# Mutating a nanobody against a Bacteroidota thioredoxin domain

The target was a thioredoxin domain-containing protein from Bacteroidota.

Target sequence: MSLKESLGKVTIVDFWASWCGPCRRENPNVVALYKELHSKGLNIIGVSLDEDANKWKEAIAKDKLTWNQVSNLKGWQEPIAAQYKVDAIPATFILDASGKVVARDLRGAELRAKIIELLAK

Starting nanobody: QWQLVESGGGLVQAGGSLRLSCTASGFTSRIPEDGWYRQTAGNEREWVAFIDEEGDTSYADSVKGRFTISRDNAKNTVYLQMNSLKPEDTAVYYCAAAGLENGRLRAYWGQGTPVTVSS

Co-folded model of the target and the binder:
Amino acid sequence: MSLKESLGKVTIVDFWASWCGPCRRENPNVVALYKELHSKGLNIIGVSLDEDANKWKEAIAKDKLTWNQVSNLKGWQEPIAAQYKVDAIPATFILDASGKVVARDLRGAELRAKIIELLAK
Amino acid sequence: QWQLVESGGGLVQAGGSLRLSCTASGFTSRIPEDGWYRQTAGNEREWVAFIDEEGDTSYADSVKGRFTISRDNAKNTVYLQMNSLKPEDTAVYYCAAAGLENGRLRAYWGQGTPVTVSS
Repeated sequence: MSLKESLGKVTIVDFWASWCGPCRRENPNVVALYKELHSKGLNIIGVSLDEDANKWKEAIAKDKLTWNQVSNLKGWQEPIAAQYKVDAIPATFILDASGKVVARDLRGAELRAKIIELLAK
Repeated sequence: QWQLVESGGGLVQAGGSLRLSCTASGFTSRIPEDGWYRQTAGNEREWVAFIDEEGDTSYADSVKGRFTISRDNAKNTVYLQMNSLKPEDTAVYYCAAAGLENGRLRAYWGQGTPVTVSS
């Protein structure tokens, strides 16, 4: 599934990994955001820097990451991470409906506020 | 300041063995994941093996059964035992570790150790 096919009115591209403690701590906040705003046009795409498919899928299930999840299972050499120049995780990118990056690395209340702002346009 | 230093590379005949080492220094906290990557001339770096915080290991299909990653936490050192080496294993080998920085895990890389497998 391509990025274009996964775009919503607002899209978050979320770079994470099952072995990434800070990512796992943020995941409940992302789940809450998705639950609140998905029906209003928010899509999320999870891009994992995992190497082991079983650990990746186990973490998706445990953390309840129900949105589209992709990984080439190449760790830090994940091609999508290279495309976005990601060398640290968690990393988030906010895309408009055309797929243009309009903000990055917002967290918590700032992330929620920005998504609501963009959805109201 | 911290750094990763690889050693153990060199020239070896096909069918032979090498053991690579990667020693981390300057880290103030335990590294949650260590791995090995390799790069052949003109190609992108590819993942080879990793070992997680709990000691569980994973390998790329091309090296399964021939390579073993292990870790000595007392020495902050990660090893890659490479057996039954083939000419296609010729590459520069890099170790990588995920280090905590400003609430995020950042990739840190060694400078690489060349391995040449001759037929």

The site consisted mostly of loops. It included the target's largely nonpolar Trp19, Cys20 and Pro22, a charged patch at Glu51, Asp52 and Lys55, and the stretches from Leu73 to Gln77 and Asp87 to Pro90. Numbering ran sequentially along each chain, without an antibody scheme.

Nothing was assayed: all structures and effects on binding were model predictions. Each variant was built on and compared with the template, the best design up to that point.

## Variant 1: Phe50 to Tyr, Asp56 to Glu, Ala107 to Arg

These mutations on the binder left predicted binding flat against the template. In CDR2, Tyr50 reached target Trp19 as well as Glu51, and Glu56 kept the salt bridge to target Lys55, although binder Asp52 lost its own. In CDR3, Arg107 preserved the backbone hydrogen bond to target Asp87. None of the mutations was kept.

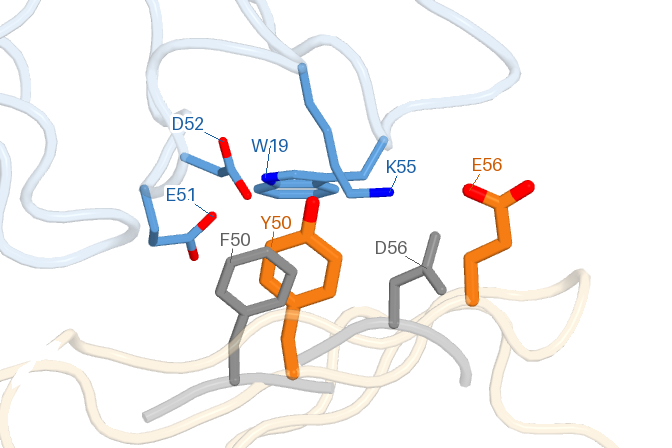
Phe50 to Tyr and Asp56 to Glu, old side chains gray and new ones orange, with target Trp19, Glu51, Asp52 and Lys55 in blue. The close-ups each come from a single predicted structure, whose polar contacts are dashed; the discussion ignores those that don't recur across predictions.

## Variant 2: Phe50 to Tyr

With Tyr50 swapped in alone, the nanobody was predicted to bind much like the template, which stayed. Either ring lay against target Glu51, so the hydroxyl apparently added little.

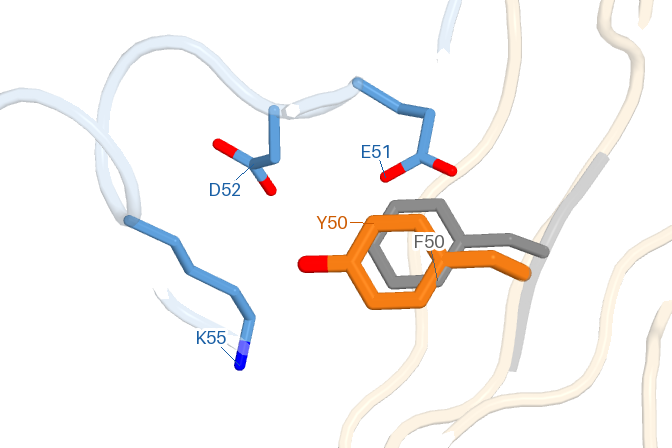
Phe50 to Tyr beside target Glu51, Asp52 and Lys55.

## Variant 3: Asp52 to Tyr

This mutant was classified as affinity-enhancing in the prediction. Binder Asp52, in CDR2, had formed a salt bridge with target Lys55. Tyrosine instead rested against target Trp19 and Lys55 and hydrogen-bonded to Glu51, while framework Trp47 gained a hydrogen bond to the backbone of target Leu73. Covering nonpolar surface while donating a hydrogen bond probably outweighed the lost charge pair. This variant became the template.

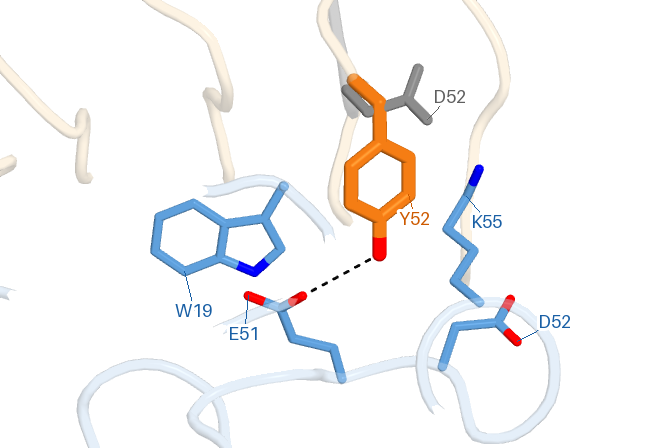
Binder Asp52 to Tyr among target Trp19, Glu51, Asp52 and Lys55.

## Variant 4: Ala107 to His

His107 on the binder left predicted binding level and was not retained. It kept alanine's backbone bond to target Asp87 and added a hydrogen bond to target Trp76, but framework Trp109 lost contact with that same ring. Gain and loss may have cancelled.

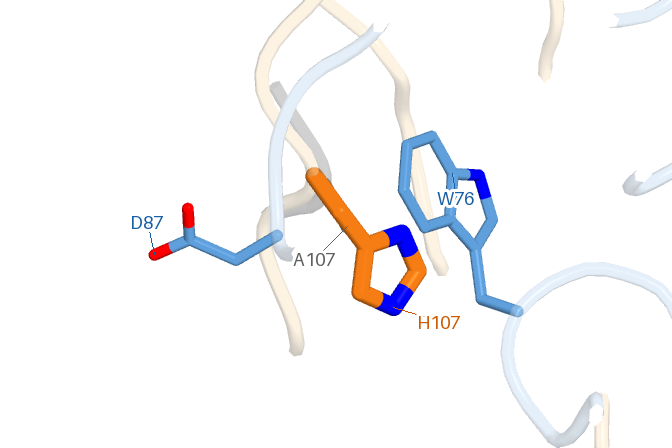
Ala107 to His near target Trp76 and Asp87.

## Variant 5: Tyr52 to Asp, Asp56 to Gln, Arg106 to Leu

Swapping these in gave a far weaker predicted binder. It could not be placed reliably on the target, so its contacts were unknown. The mutations removed the Tyr52 ring and the charges that had paired binder Asp56 with target Lys55 and binder Arg106 with target Asp87. Any of these losses could have mattered.

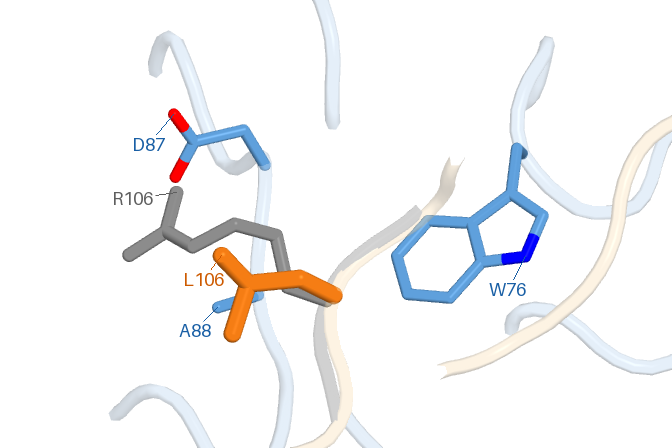
Arg106 to Leu with target Trp76, Asp87 and Ala88.

## Variant 6: Glu33 to Val, Ser58 to Tyr, Leu100 to Val

The computed classification was strongly affinity-reducing. Val33 in CDR1 still touched target Trp19 and removed a negative charge near target Glu51. Tyr58 in CDR2 leaned on target Asp52 and Lys55 without serine's hydrogen bond to the former, and Val100 lost a faint contact with target Pro22. Binder Trp47 also lost its bond to target Leu73. The bulky tyrosine may have shifted the fit, but its effect was not isolated.

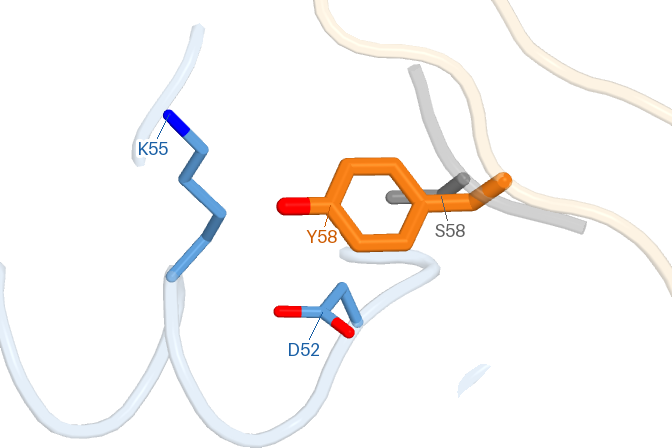
Ser58 to Tyr beside target Asp52 and Lys55.

## Variant 7: Tyr52 to Asp, Gly103 to Met, Arg106 to Val

These mutations sent predicted binding far below the template's. Binder Asp52 exchanged the tyrosine contacts for its old salt bridge to target Lys55, and Met103 only grazed the target. Val106 still met target Ala88 but could not pair with Asp87, which plausibly compounded the loss of the ring.

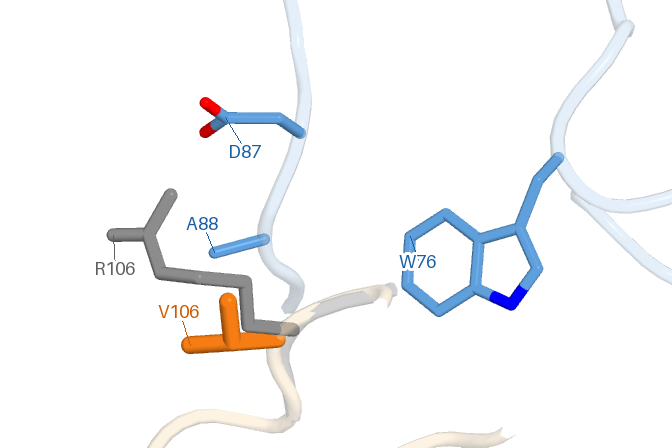
Arg106 to Val with target Trp76, Asp87 and Ala88.

## Variant 8: Asp56 to Gln, Ala98 to Phe, Arg104 to Lys

With these swaps, the nanobody ended up a far weaker predicted binder, with no dependable binding geometry. Binder Arg104 had hydrogen-bonded to the backbone of target Ala88 and Pro90, which lysine, lacking the branched guanidinium group, might not reproduce. Losing the salt bridge from binder Asp56, or crowding target Trp19 and Trp76 with Phe98, could also have contributed.

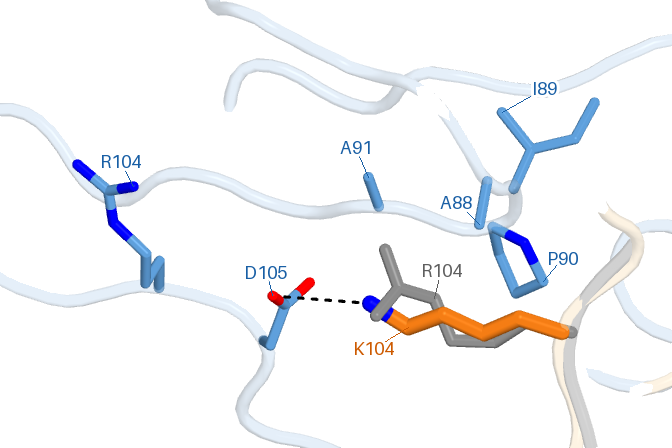
Binder Arg104 to Lys near target Ala88, Ile89, Pro90 and Asp105.

## Variant 9: Tyr52 to Trp, Ser58 to Tyr, Arg104 to Asp, Arg106 to Lys

This mutant was predicted to be strongly affinity-reducing, and its placement was too uncertain to read contacts from. It enlarged the CDR2 side chains facing the target's charged patch and replaced the CDR3 arginines lying along target Asp87 to Pro90. Either region could have accounted for the decline.

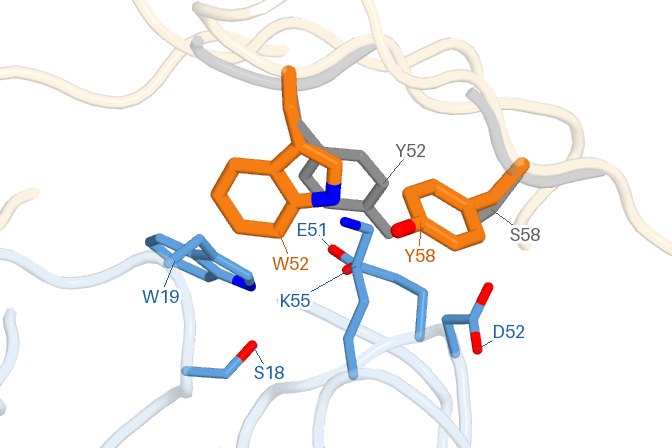
Tyr52 to Trp and Ser58 to Tyr, overlaid on the template's pose, with target Trp19, Glu51, Asp52 and Lys55.

## Variant 10: Glu33 to Ala, Tyr52 to Asp, Leu105 to Ala

Together these mutations raised predicted binding, and all entered the template. Ala33 stayed against target Trp19 without placing a like charge near Glu51. Binder Asp52 regained its salt bridge to target Lys55. Ala105 gave up leucine's contacts with target Trp19, Cys20 and Pro22 but held the backbone bond to Ile89. Relief of charge repulsion was a plausible source of the gain, though Ala33 was never introduced alone.

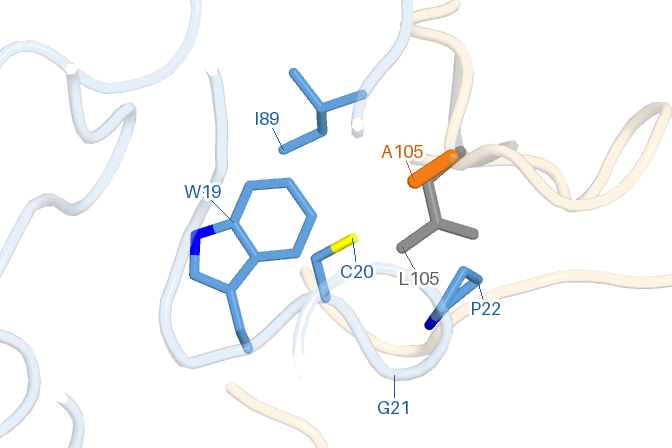
Leu105 to Ala beside target Trp19, Cys20, Pro22 and Ile89.

## Variant 11: Phe50 to Tyr, Asp56 to Tyr, Gly103 to Leu, Ala105 to Arg

Swapping these in produced a far weaker binder in the model. Tyr50 and Leu103 touched the same residues as their predecessors. Tyr56 gained a hydrogen bond to target Asp52 but forfeited the salt bridge to Lys55, and Arg105 pressed against target Trp19 and Cys20. Losing a charge pair and putting a charge on a nonpolar patch were both plausible costs.

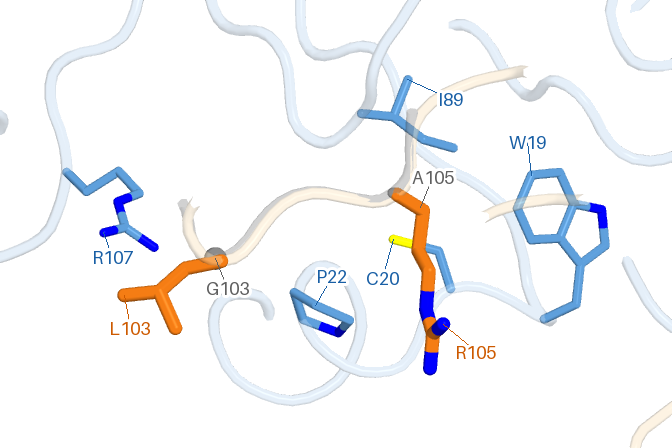
Ala105 to Arg and Gly103 to Leu with target Trp19, Cys20, Pro22, Ile89 and Arg107.

## Variant 12: Asp56 to Gly, Asn102 to His, Gly103 to Ala, Arg104 to Asn

The predicted classification was strongly affinity-reducing, and no trustworthy complex emerged. Binder positions 102 and 103 had only skimmed the target. By contrast, binder Arg104 had lain across target Ala88 to Pro90 and paired with Asp105, while binder Asp56 had paired with target Lys55, so these seemed the likelier losses.

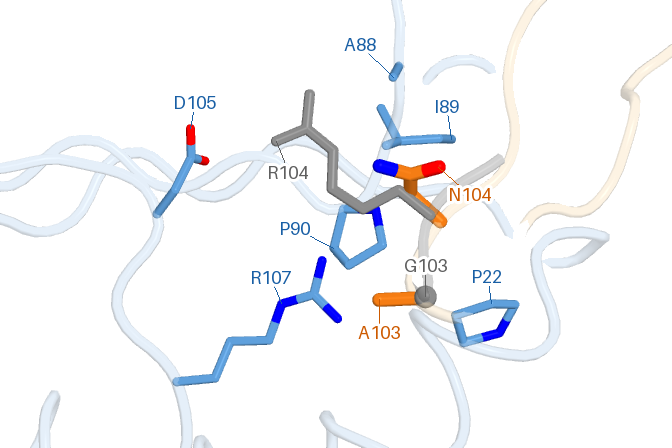
Binder Arg104 to Asn and Gly103 to Ala near target Pro22, Ala88, Pro90 and Asp105.

## Variant 13: Asp52 to Tyr

Tyr52 on this template lowered predicted binding, the opposite of variant 3. The ring again replaced the salt bridge with contacts to target Trp19 and Lys55, but made no hydrogen bond to Glu51. Framework contacts with target Lys74 and Gln77 were also lost. With alanine now at binder positions 33 and 105, the value of tyrosine evidently depended on the other side chains around target Trp19.

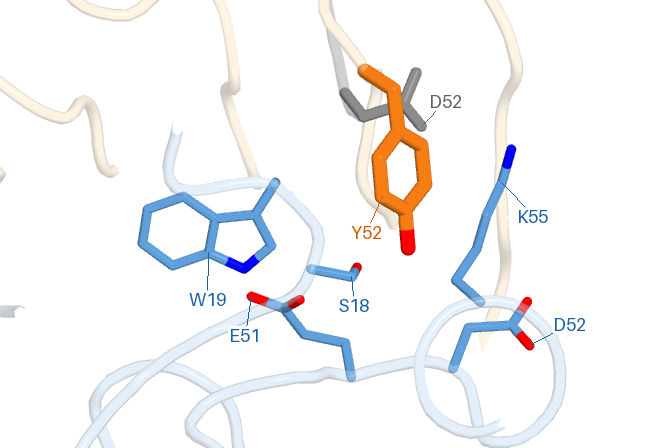
Binder Asp52 to Tyr with target Trp19, Glu51, Asp52 and Lys55.

## Variant 14: Asp34 to Thr, Phe50 to Pro, Asp52 to Tyr, Ala105 to Leu

With these swaps, the nanobody ended up a stronger predicted binder and became the template. Leu105 again covered target Trp19, Cys20 and Pro22. Tyr52 met target Trp19 and Lys55, this time with the hydrogen bond to Glu51, and binder Trp47 regained its bond to target Leu73. Pro50 touched target Glu51 but no longer Trp19, and position 34 made no lasting contact before or after. The combination may have seated the tyrosine better, but no single mutation could be credited.

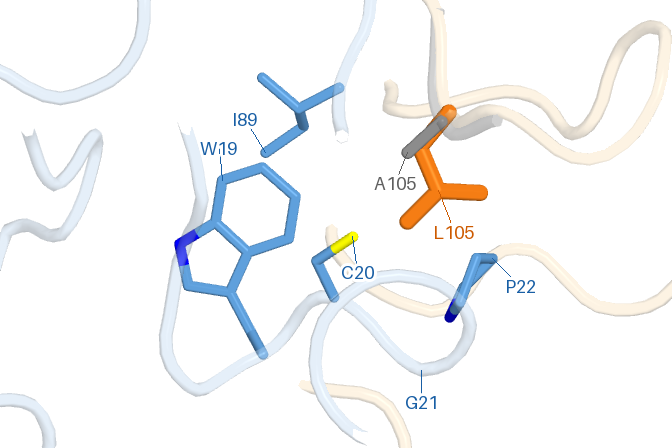
Ala105 to Leu beside target Trp19, Cys20, Pro22 and Ile89.

## Variant 15: Tyr52 to Ile, Asp56 to Pro, Leu100 to Tyr

This mutant was computed to be strongly affinity-reducing. Ile52 kept none of tyrosine's contacts, and Pro56 traded the salt bridge to target Lys55 for packing and a backbone hydrogen bond. Framework contacts with target Leu73, Lys74 and Trp76 disappeared too. Tyr100 settled against target Pro22, apparently too little to compensate.

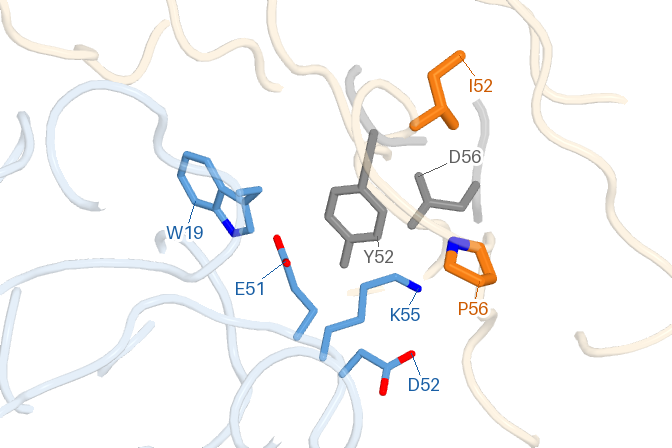
Tyr52 to Ile and Asp56 to Pro with target Trp19, Glu51, Asp52 and Lys55.

## Variant 16: Ala98 to Ile, Gly103 to Val, Leu105 to Met

These CDR3 mutations brought predicted binding down. Ile98 contacted target Trp76 instead of Trp19, Met105 kept target Cys20 and Pro22 but lost Trp19, and Val103 remained peripheral. Binder Ala33 also left target Trp19, and binder Ala107 lost its backbone bond to target Asp87. Uncovering Trp19 probably contributed.

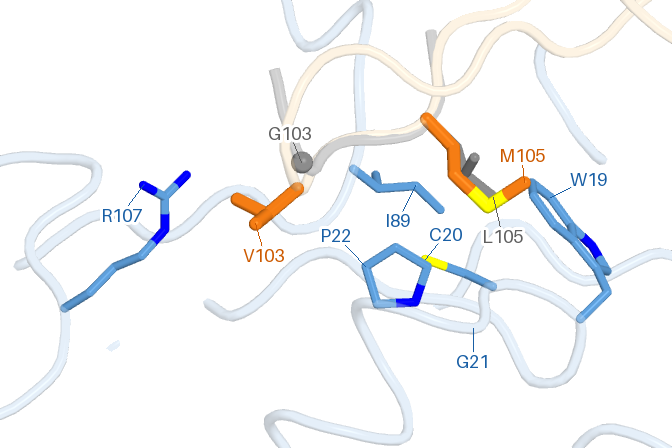
Leu105 to Met and Gly103 to Val near target Trp19, Cys20, Pro22 and Arg107.

## Variant 17: Ser58 to Thr

With Thr58 swapped in, expected binding matched the template's, and serine stayed. Threonine touched target Asp52 without serine's hydrogen bond, suggesting that this bond was worth little.

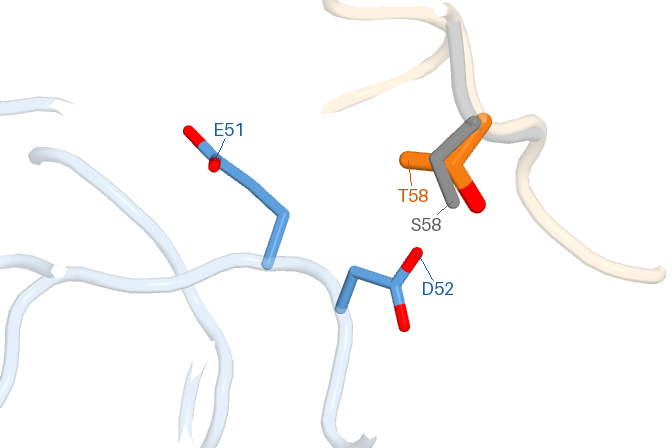
Ser58 to Thr beside target Glu51 and Asp52.

## Variant 18: Pro50 to Phe, Ser58 to Ala, Gly103 to Asn

The predicted classification was affinity-reducing. Phe50 met target Glu51 as proline had, Ala58 lost the hydrogen bond to target Asp52, and Asn103 gained one to target Arg25. Framework Tyr37 no longer lay against target Trp76. These contacts did not single out a cause.

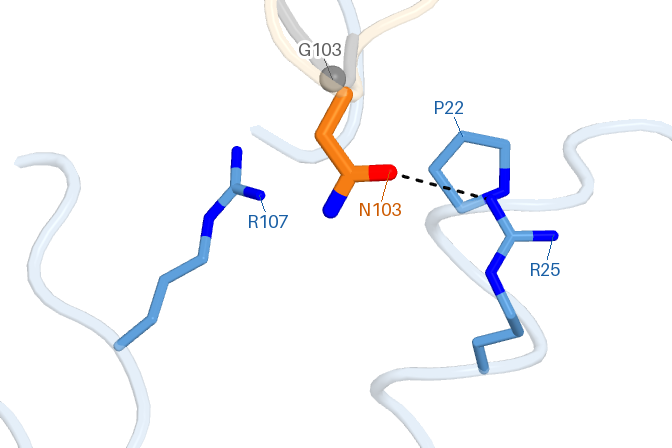
Gly103 to Asn with target Pro22, Arg25 and Arg107.

## Variant 19: Arg30 to Pro, Ser58 to Ala, Leu105 to Ala

These mutations left predicted binding flat and were not kept. Binder position 30 stayed off the interface, Ala58 only brushed target Asp52, and Ala105 retained just the backbone bond to target Ile89. Binder Pro32 and Leu100 closed onto target Trp19 and Pro22 respectively, perhaps standing in for the missing leucine.

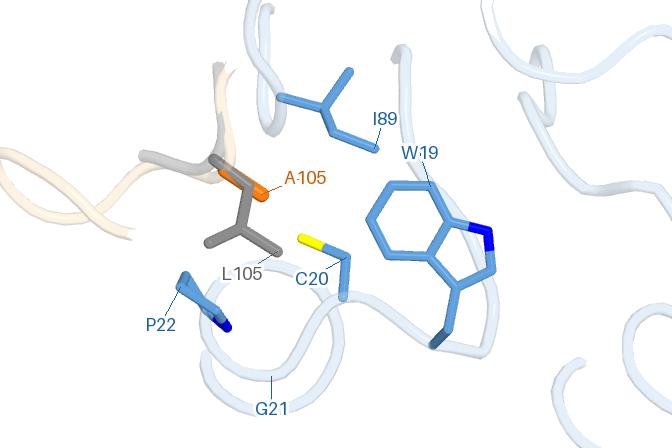
Leu105 to Ala near target Trp19, Cys20, Pro22 and Ile89.

## The final template

Variant 14 was the best design, with predicted binding far above the start and a confidently modelled interface. Its net mutations were Glu33 to Ala, Asp34 to Thr, Phe50 to Pro and Asp52 to Tyr.

Final sequence: QWQLVESGGGLVQAGGSLRLSCTASGFTSRIPATGWYRQTAGNEREWVAPIYEEGDTSYADSVKGRFTISRDNAKNTVYLQMNSLKPEDTAVYYCAAAGLENGRLRAYWGQGTPVTVSS

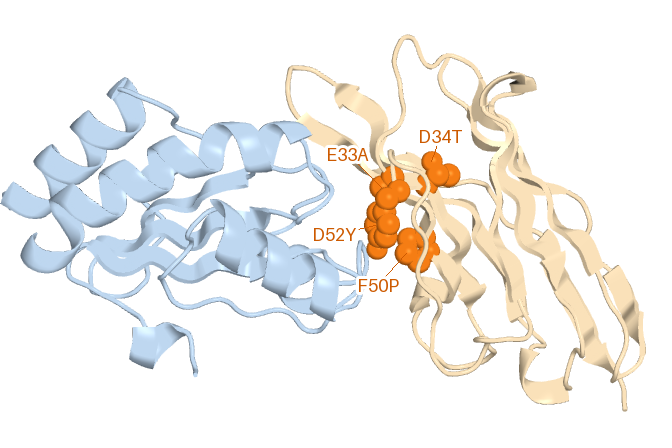
The final complex, target pale blue and binder pale orange, with side chains that differ from the start as orange spheres.

## What this target wanted from a binder

The predictions favored nonpolar cover for target Trp19, supplied by binder Ala33, Tyr52, Ala98 and Leu105. Tyrosine at 52 was favored where it also hydrogen-bonded to target Glu51. Position 105 could be alanine in some combinations, keeping its backbone bond to target Ile89.

They also favored an acid at binder position 56 for target Lys55, Arg106 for target Asp87, and Arg104 for target Asp105 and the backbone of Ala88 and Pro90. Framework Tyr37, Arg45, Trp47 and Trp109 held the target's loop from Leu73 to Gln77 and were never varied. Binder positions 50 and 107 tolerated several side chains, and 58 tolerated small ones.

The changes to avoid on the binder were removing the acid at 56, replacing Arg104 or Arg106, putting tyrosine at 58, and enlarging Ala98 or Gly103. Every variant carrying one was predicted to bind more weakly, although each came with other mutations, so the individual costs remained inferences.